The target was a bacterial EVE domain-containing protein: MNYWLFKSEPDAWSWDQQKAKGAVGEEWDGIRNYQARNNMRKMQLGDQGFFYHSNKGLEIVGIVEVCALSHPDSTTDDERWDCVDIKAVKDMPIPVTLKQVKNTPELAEMALVKSMRLSVQPVTEKEWKLVCKMGGL

The starting design was a 92-residue minibinder: QKRVFSKREIEVFSDALGVFMDQGGEFSAASFHAYLKEVVASGGASPELAALAGSMDEAEVAQMLDLLDREAEREQRERFLYHLLGLEPQQQ

The two are predicted to dock like this:
Amino acid sequence: MNYWLFKSEPDAWSWDQQKAKGAVGEEWDGIRNYQARNNMRKMQLGDQGFFYHSNKGLEIVGIVEVCALSHPDSTTDDERWDCVDIKAVKDMPIPVTLKQVKNTPELAEMALVKSMRLSVQPVTEKEWKLVCKMGGL
Amino acid sequence: QKRVFSKREIEVFSDALGVFMDQGGEFSAASFHAYLKEVVASGGASPELAALAGSMDEAEVAQMLDLLDREAEREQRERFLYHLLGLEPQQQ
């Protein structure tokens, strides 16, 4: 099982909106970054991810699951771009802020800290477990 | 202070970056700049790519990578906003 992090601006697509999609989930479309695309191509069904509010929230607020593998992004005819589908699984009981992550030495190498513009990122199992613990899971 | 890149230069750079990333290349200015030099030296670059790559130092490669990252963030936000407002996603 692999772990990921998905960034979304809450004014564009919020955790509440993601949860409203229910078990059907949502195509994570509009990705135009090669690193993020390559990360999506590595995903497997059932992989889990953090839902992170960027810009105004700056916090991990929920857990998602990959429910469809990488496939052509329907928002463009350009075949270089993909999307995956994700669905909401559960709230993070206590949101984990970017500040908390940056102040945690064991998370210093986390992509959330090192690759701030990368909107679909890998998370190591050690990082996953620690962030979940910080969030009350 | 920052170099101004033409629309065509951005396109040529982005296409080359795509090939590099498809091959598993490391996303960094140093690695991509070294890749560009190798492709030009091997004769594998188009005339446009060769001219662009020959005109750039590593700092300018970093500048263009940052530009593409910012553009990707903007495009993702616009796509989600269209979805939120109930508008159909654009077909190209």

The site consisted mostly of loops, bordered by a helix. Binder helix 1 lay against target Y34, Q35, R37 and N38, while helix 4 ran from target R117 past R32 to A12, W13 and W28. All structures and binding outcomes here were computed, not measured. Each step was compared with the baseline, the best design up to that point.

The first step, H83D/Q91R, changed a helix 4 histidine that grazed target E26 and a tail glutamine with no stable target contact. Relative to the baseline, predicted binding was about the same, and the pair was set aside. D83 sat near the like charge of target D29, while binder R79 lost a similar encounter with target R32, so the effects may have cancelled.

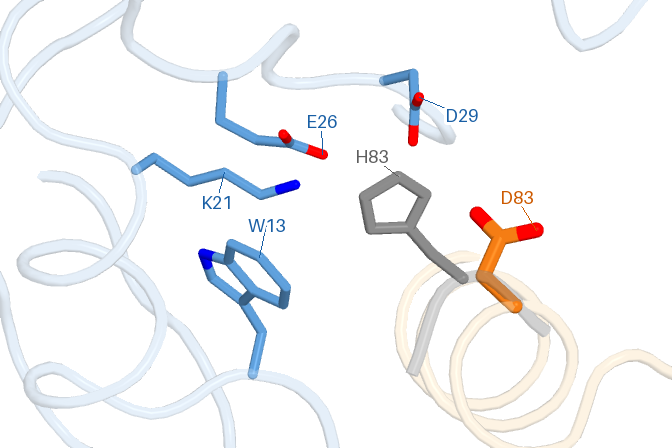
H83D with target W13, K21, E26 and D29, showing the old side chain in gray, the new in orange and target residues in blue. Throughout, dashed lines are the polar contacts of just the one model drawn; only those that persist from model to model count as bonds in the text.

Q91H changed that free tail glutamine alone. With it in place, modelled binding stayed level and the baseline stood. Histidine found no lasting partner either, suggesting that this position lay outside the interface.

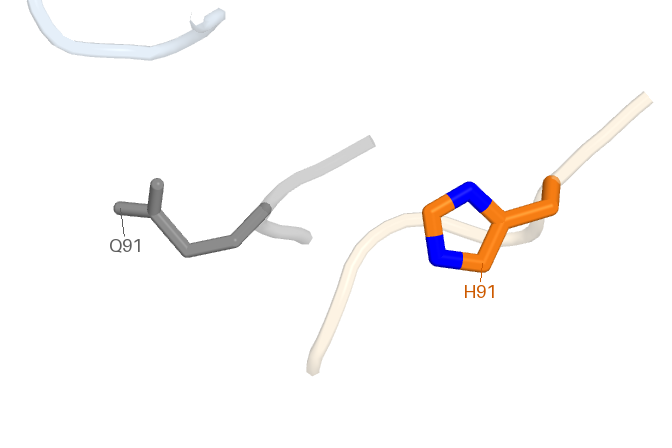
Q91H, with the old binder laid onto the new pose and no target residue near enough to draw.

D22E lengthened a helix 1 aspartate that formed a salt bridge with target R37. Had it been adopted, the target would be expected to be held more weakly. The complex could not be placed reliably. Since the charge was unchanged, side-chain reach probably mattered.

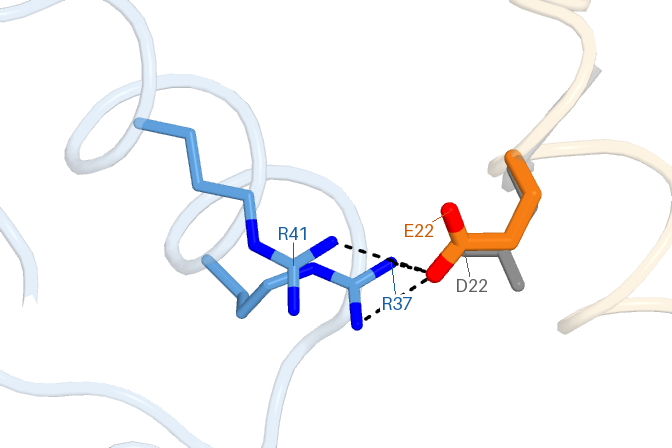
D22E with target R37 and R41.

E73R reversed the charge of a helix 4 residue resting against target R117. Relative to the baseline, it was predicted to bind worse and was dropped. No dependable pose emerged, but repulsion between the two arginines was a plausible cause.

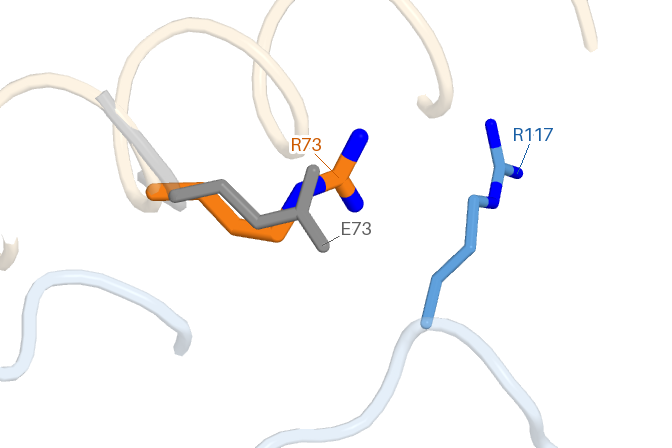
E73R with target R117.

L85N replaced a helix 4 leucine that had no consistent contact with the target. With it in place, predicted binding rose sharply, and this became the baseline. N85 hydrogen-bonded to target Q17 and the backbone of target A12, while binder R79, F80 and L84 gained packing against target R32, S8 and E26, respectively. The gain may have come from the new bonds, or from removing a bulky, greasy side chain so that the helix could settle.

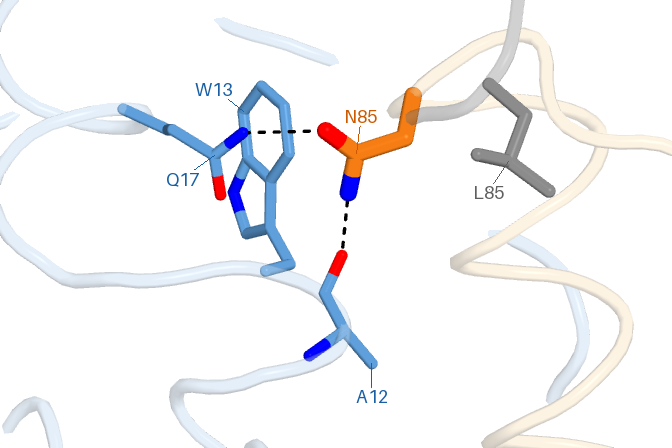
L85N with target A12, W13 and Q17, the old binder laid onto the new pose.

N85M exchanged that asparagine, bonded to target A12 and Q17, for methionine. Adopting it would have meant a far weaker predicted hold, so N85 stayed. Methionine made no lasting contact, and binder R79, H83 and L84 lost packing. Like leucine, it seemed too large and nonpolar for this spot.

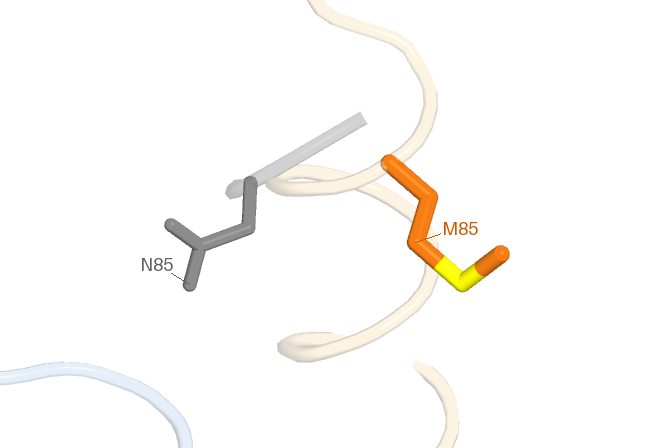
N85M, with the old binder laid onto the new pose and no target residue within drawing range.

L17A trimmed a helix 1 leucine lying against target Y34. Relative to the baseline, it was computed to bind worse and was not kept. Alanine still touched the ring, but presumably covered less of it.

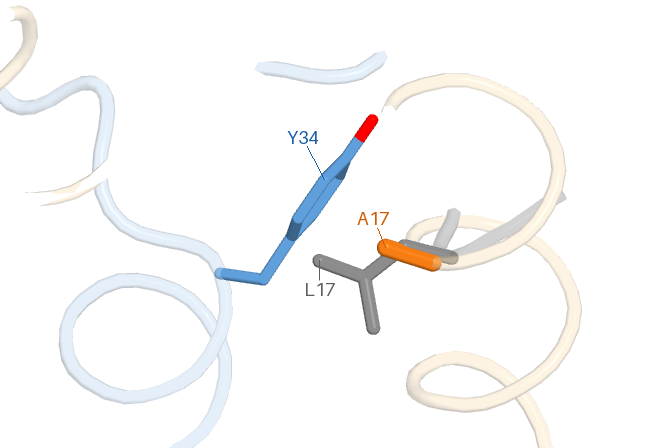
L17A with target Y34.

G18I added a side chain to the neighbouring glycine, which only brushed target Y34. With it in place, predicted binding fell steeply, and glycine was retained. The pose was too uncertain to interpret, though isoleucine branches close to the backbone and may have crowded the interface.

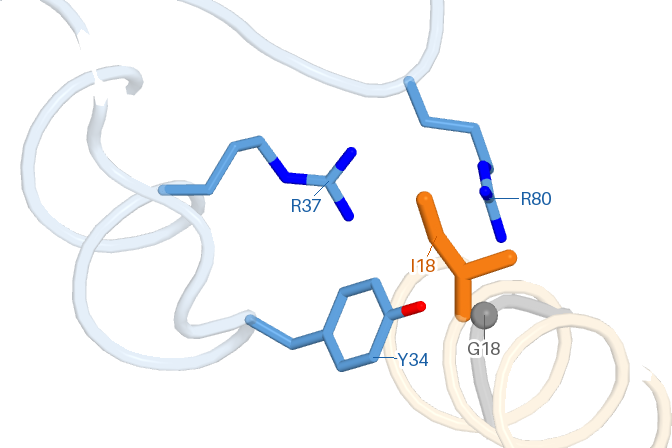
G18I with target Y34, R37 and R80.

F27L/L84K altered a loop phenylalanine touching target Q35 and a helix 4 leucine touching target W13 and E26. The pair was expected to hold the target more tightly and became the baseline. L27 still met Q35. K84 preserved the leucine's packing and added salt bridges to target E26 and D29, plus a hydrogen bond to the backbone of target E27. Lysine's hydrocarbon stem and positive tip plausibly suited this acidic patch, although neither mutation was tested alone.

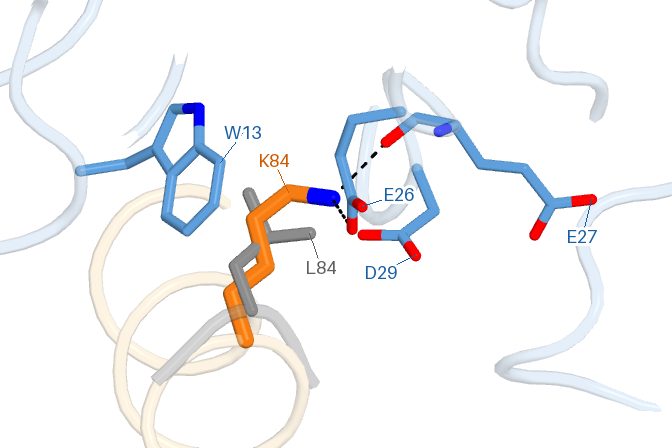
L84K with target W13, E26, E27 and D29.

M21E put a charge where a helix 1 methionine lay across target Y34 and Q35, with a backbone hydrogen bond to target N38. Relative to the baseline, predicted binding was far worse, and methionine stayed. Glutamate kept the Y34 and N38 contacts but lost Q35, and binder S14 gained a backbone bond to Y34. Reduced packing and a partly buried charge were likely costs.

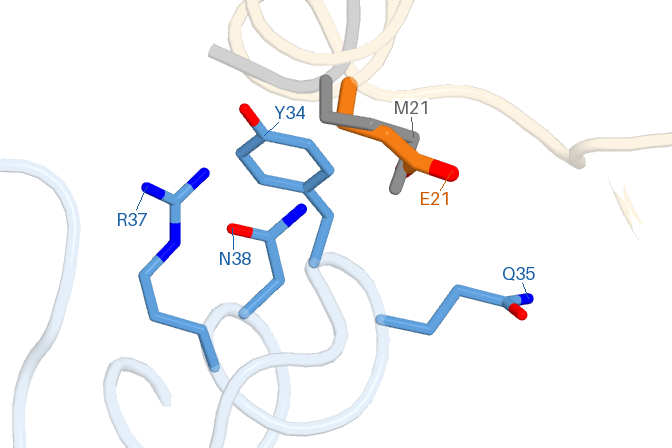
M21E with target Y34, Q35, R37 and N38.

L27K changed the loop leucine resting on target Q35. With it in place, computed binding stayed about level, so L27 remained. Lysine only skimmed target N33 and Q35, and the bond from binder S14 to target Y34 appeared again. Packing at position 27 seemed to contribute little.

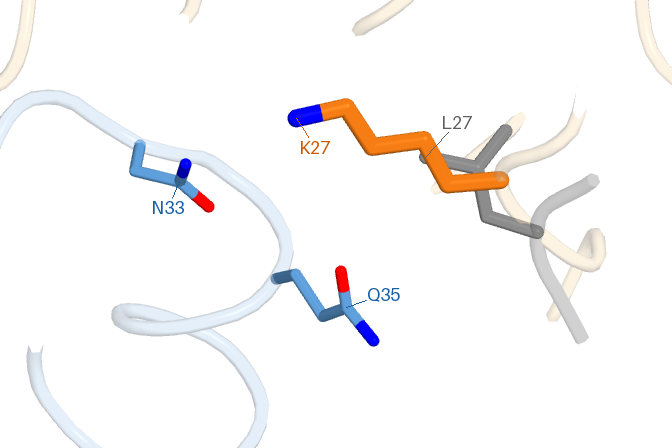
L27K with target N33 and Q35.

E75H replaced a helix 4 glutamate that leaned on target R32. The predicted hold on the target tightened, and the mutation joined the baseline. H75 packed against target G30 and R32 and hydrogen-bonded to the latter, while binder R79 left R32 for target T75. Both the ring's fit and the separation of two positive charges may have helped.

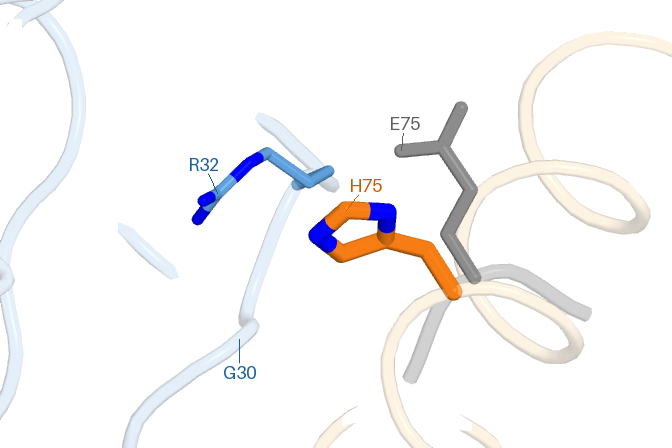
E75H with target G30 and R32.

K84R swapped the lysine contacting target W13, E26, E27 and D29 for another positive residue. Relative to the baseline, it was modelled to bind about the same, and lysine was kept. Arginine made the same contacts except the D29 salt bridge, which suggested that this bridge was dispensable.

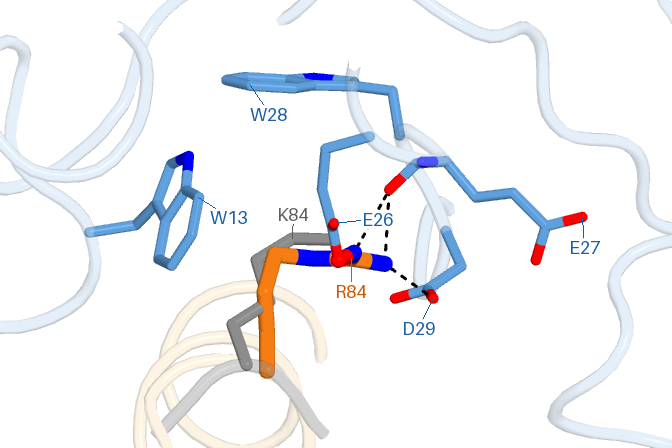
K84R with target W13, E26, E27, W28 and D29.

N85G removed the side chain that hydrogen-bonded to target A12 and Q17. With it in place, predicted binding held roughly steady, and N85 was carried on. Glycine made only glancing contact with target A12, W13 and Q17. The bonds therefore appeared unnecessary, at least in this baseline, and the earlier gain may have owed more to losing leucine.

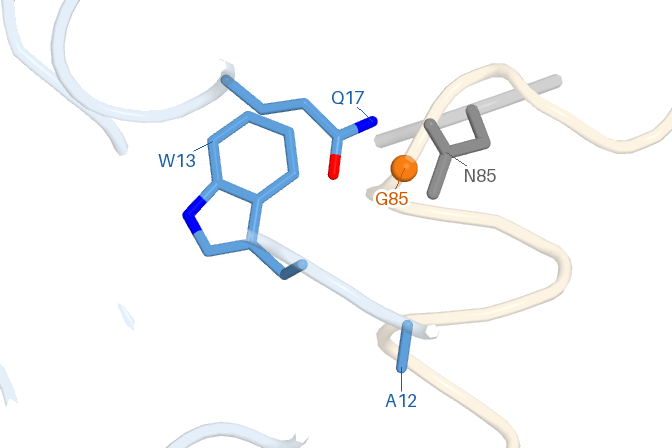
N85G with target A12, W13 and Q17.

M21R/F80Y changed the methionine contacting target Y34, Q35 and N38, and a helix 4 phenylalanine nestled among target S8, A12, W13 and W28. Had the pair been adopted, the expected hold would have been far weaker. No trustworthy pose was obtained. Both mutations brought polar groups into packed positions, and either could have been responsible.

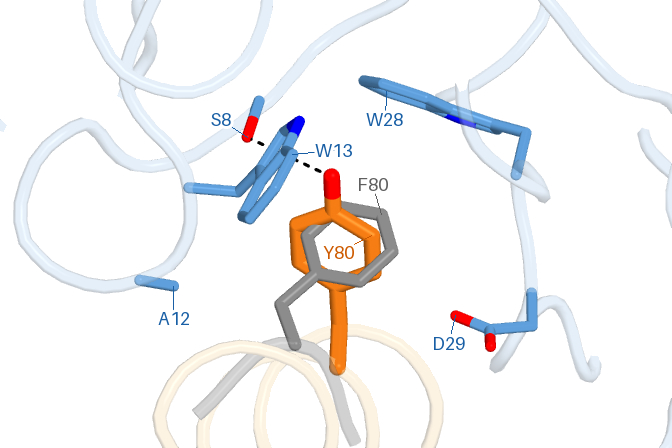
F80Y with target S8, A12, W13, W28 and D29.

A72G/F80W enlarged that same phenylalanine and shrank a helix 4 alanine touching target R32 and N33. Relative to the baseline, the pair was predicted to bind worse and was discarded. W80 kept the ring's contacts and hydrogen-bonded to target D29, but G72 scarcely reached R32, and binder Q76 lost its bond to the backbone of target K7. Glycine may have loosened the helix, or tryptophan may have displaced it.

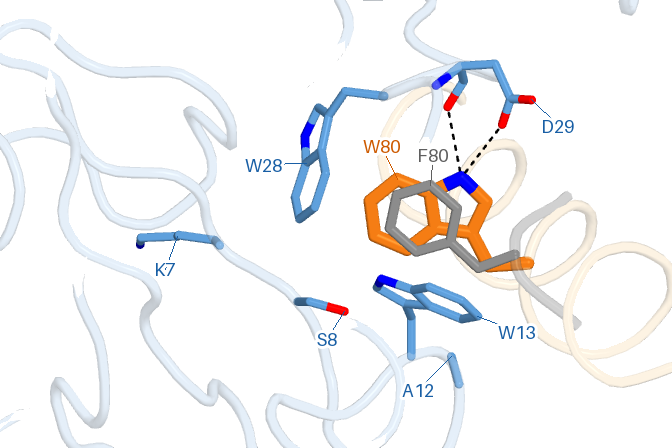
F80W with target K7, S8, A12, W13, W28 and D29.

D22W/L81F placed aromatic rings at the aspartate paired with target R37 and at a helix 4 leucine against target A12. With both in place, modelled binding fell heavily, and neither was kept. F81 still met A12, whereas W22 merely grazed target R37 and R41. The lost salt bridge was a reasonable suspect given D22E, but a cost from L81F could not be excluded.

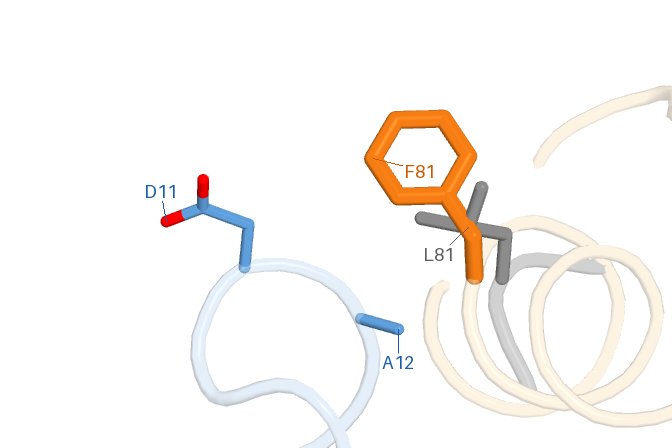
L81F with target D11 and A12.

G18M returned to the helix 1 glycine that brushed target Y34. Had it been adopted, the target would be predicted to be held about equally tightly, so the baseline stood. Methionine lay against target Y34 and R80 without evident benefit. Its flexible chain was tolerated, suggesting that isoleucine's trouble had been shape more than size.

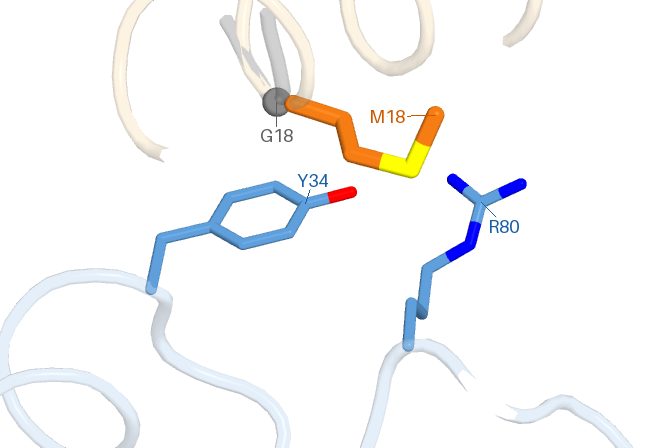
G18M with target Y34 and R80.

The best design overall carried F27L/E75H/L84K/N85 in place of the original residues at those positions, the asparagine coming from L85N, and was predicted to bind far better than the start, with a confidently modelled interface: QKRVFSKREIEVFSDALGVFMDQGGELSAASFHAYLKEVVASGGASPELAALAGSMDEAEVAQMLDLLDREAERHQRERFLYHKNGLEPQQQ

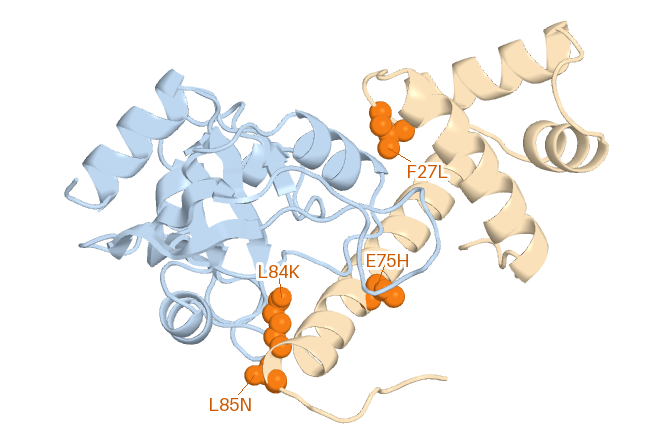
The final complex, with the target pale blue, the binder pale orange and side chains that differ from the start as orange spheres.

Taken together, the predictions favored a binder that engaged this target with two helices. On helix 1, they favored nonpolar L17 and M21 over target Y34, and the short acidic D22 beside target R37. On helix 4, they favored acidic E73 facing target R117, histidine at 75 against target G30 and R32, and a long positive side chain at 84 near target W13 and E26. Position 85 did best with a compact, non-greasy residue, asparagine or glycine. Binder A72 and F80, the latter set against target W13 and W28, seemed worth preserving, although they were changed only in double mutations. Binder positions 27 and 91 were tolerant.

The predictions disfavored leucine or methionine at binder position 85, isoleucine at 18, a shortened side chain at 17, a charge at 21, a longer residue at 22 and a positive charge at 73.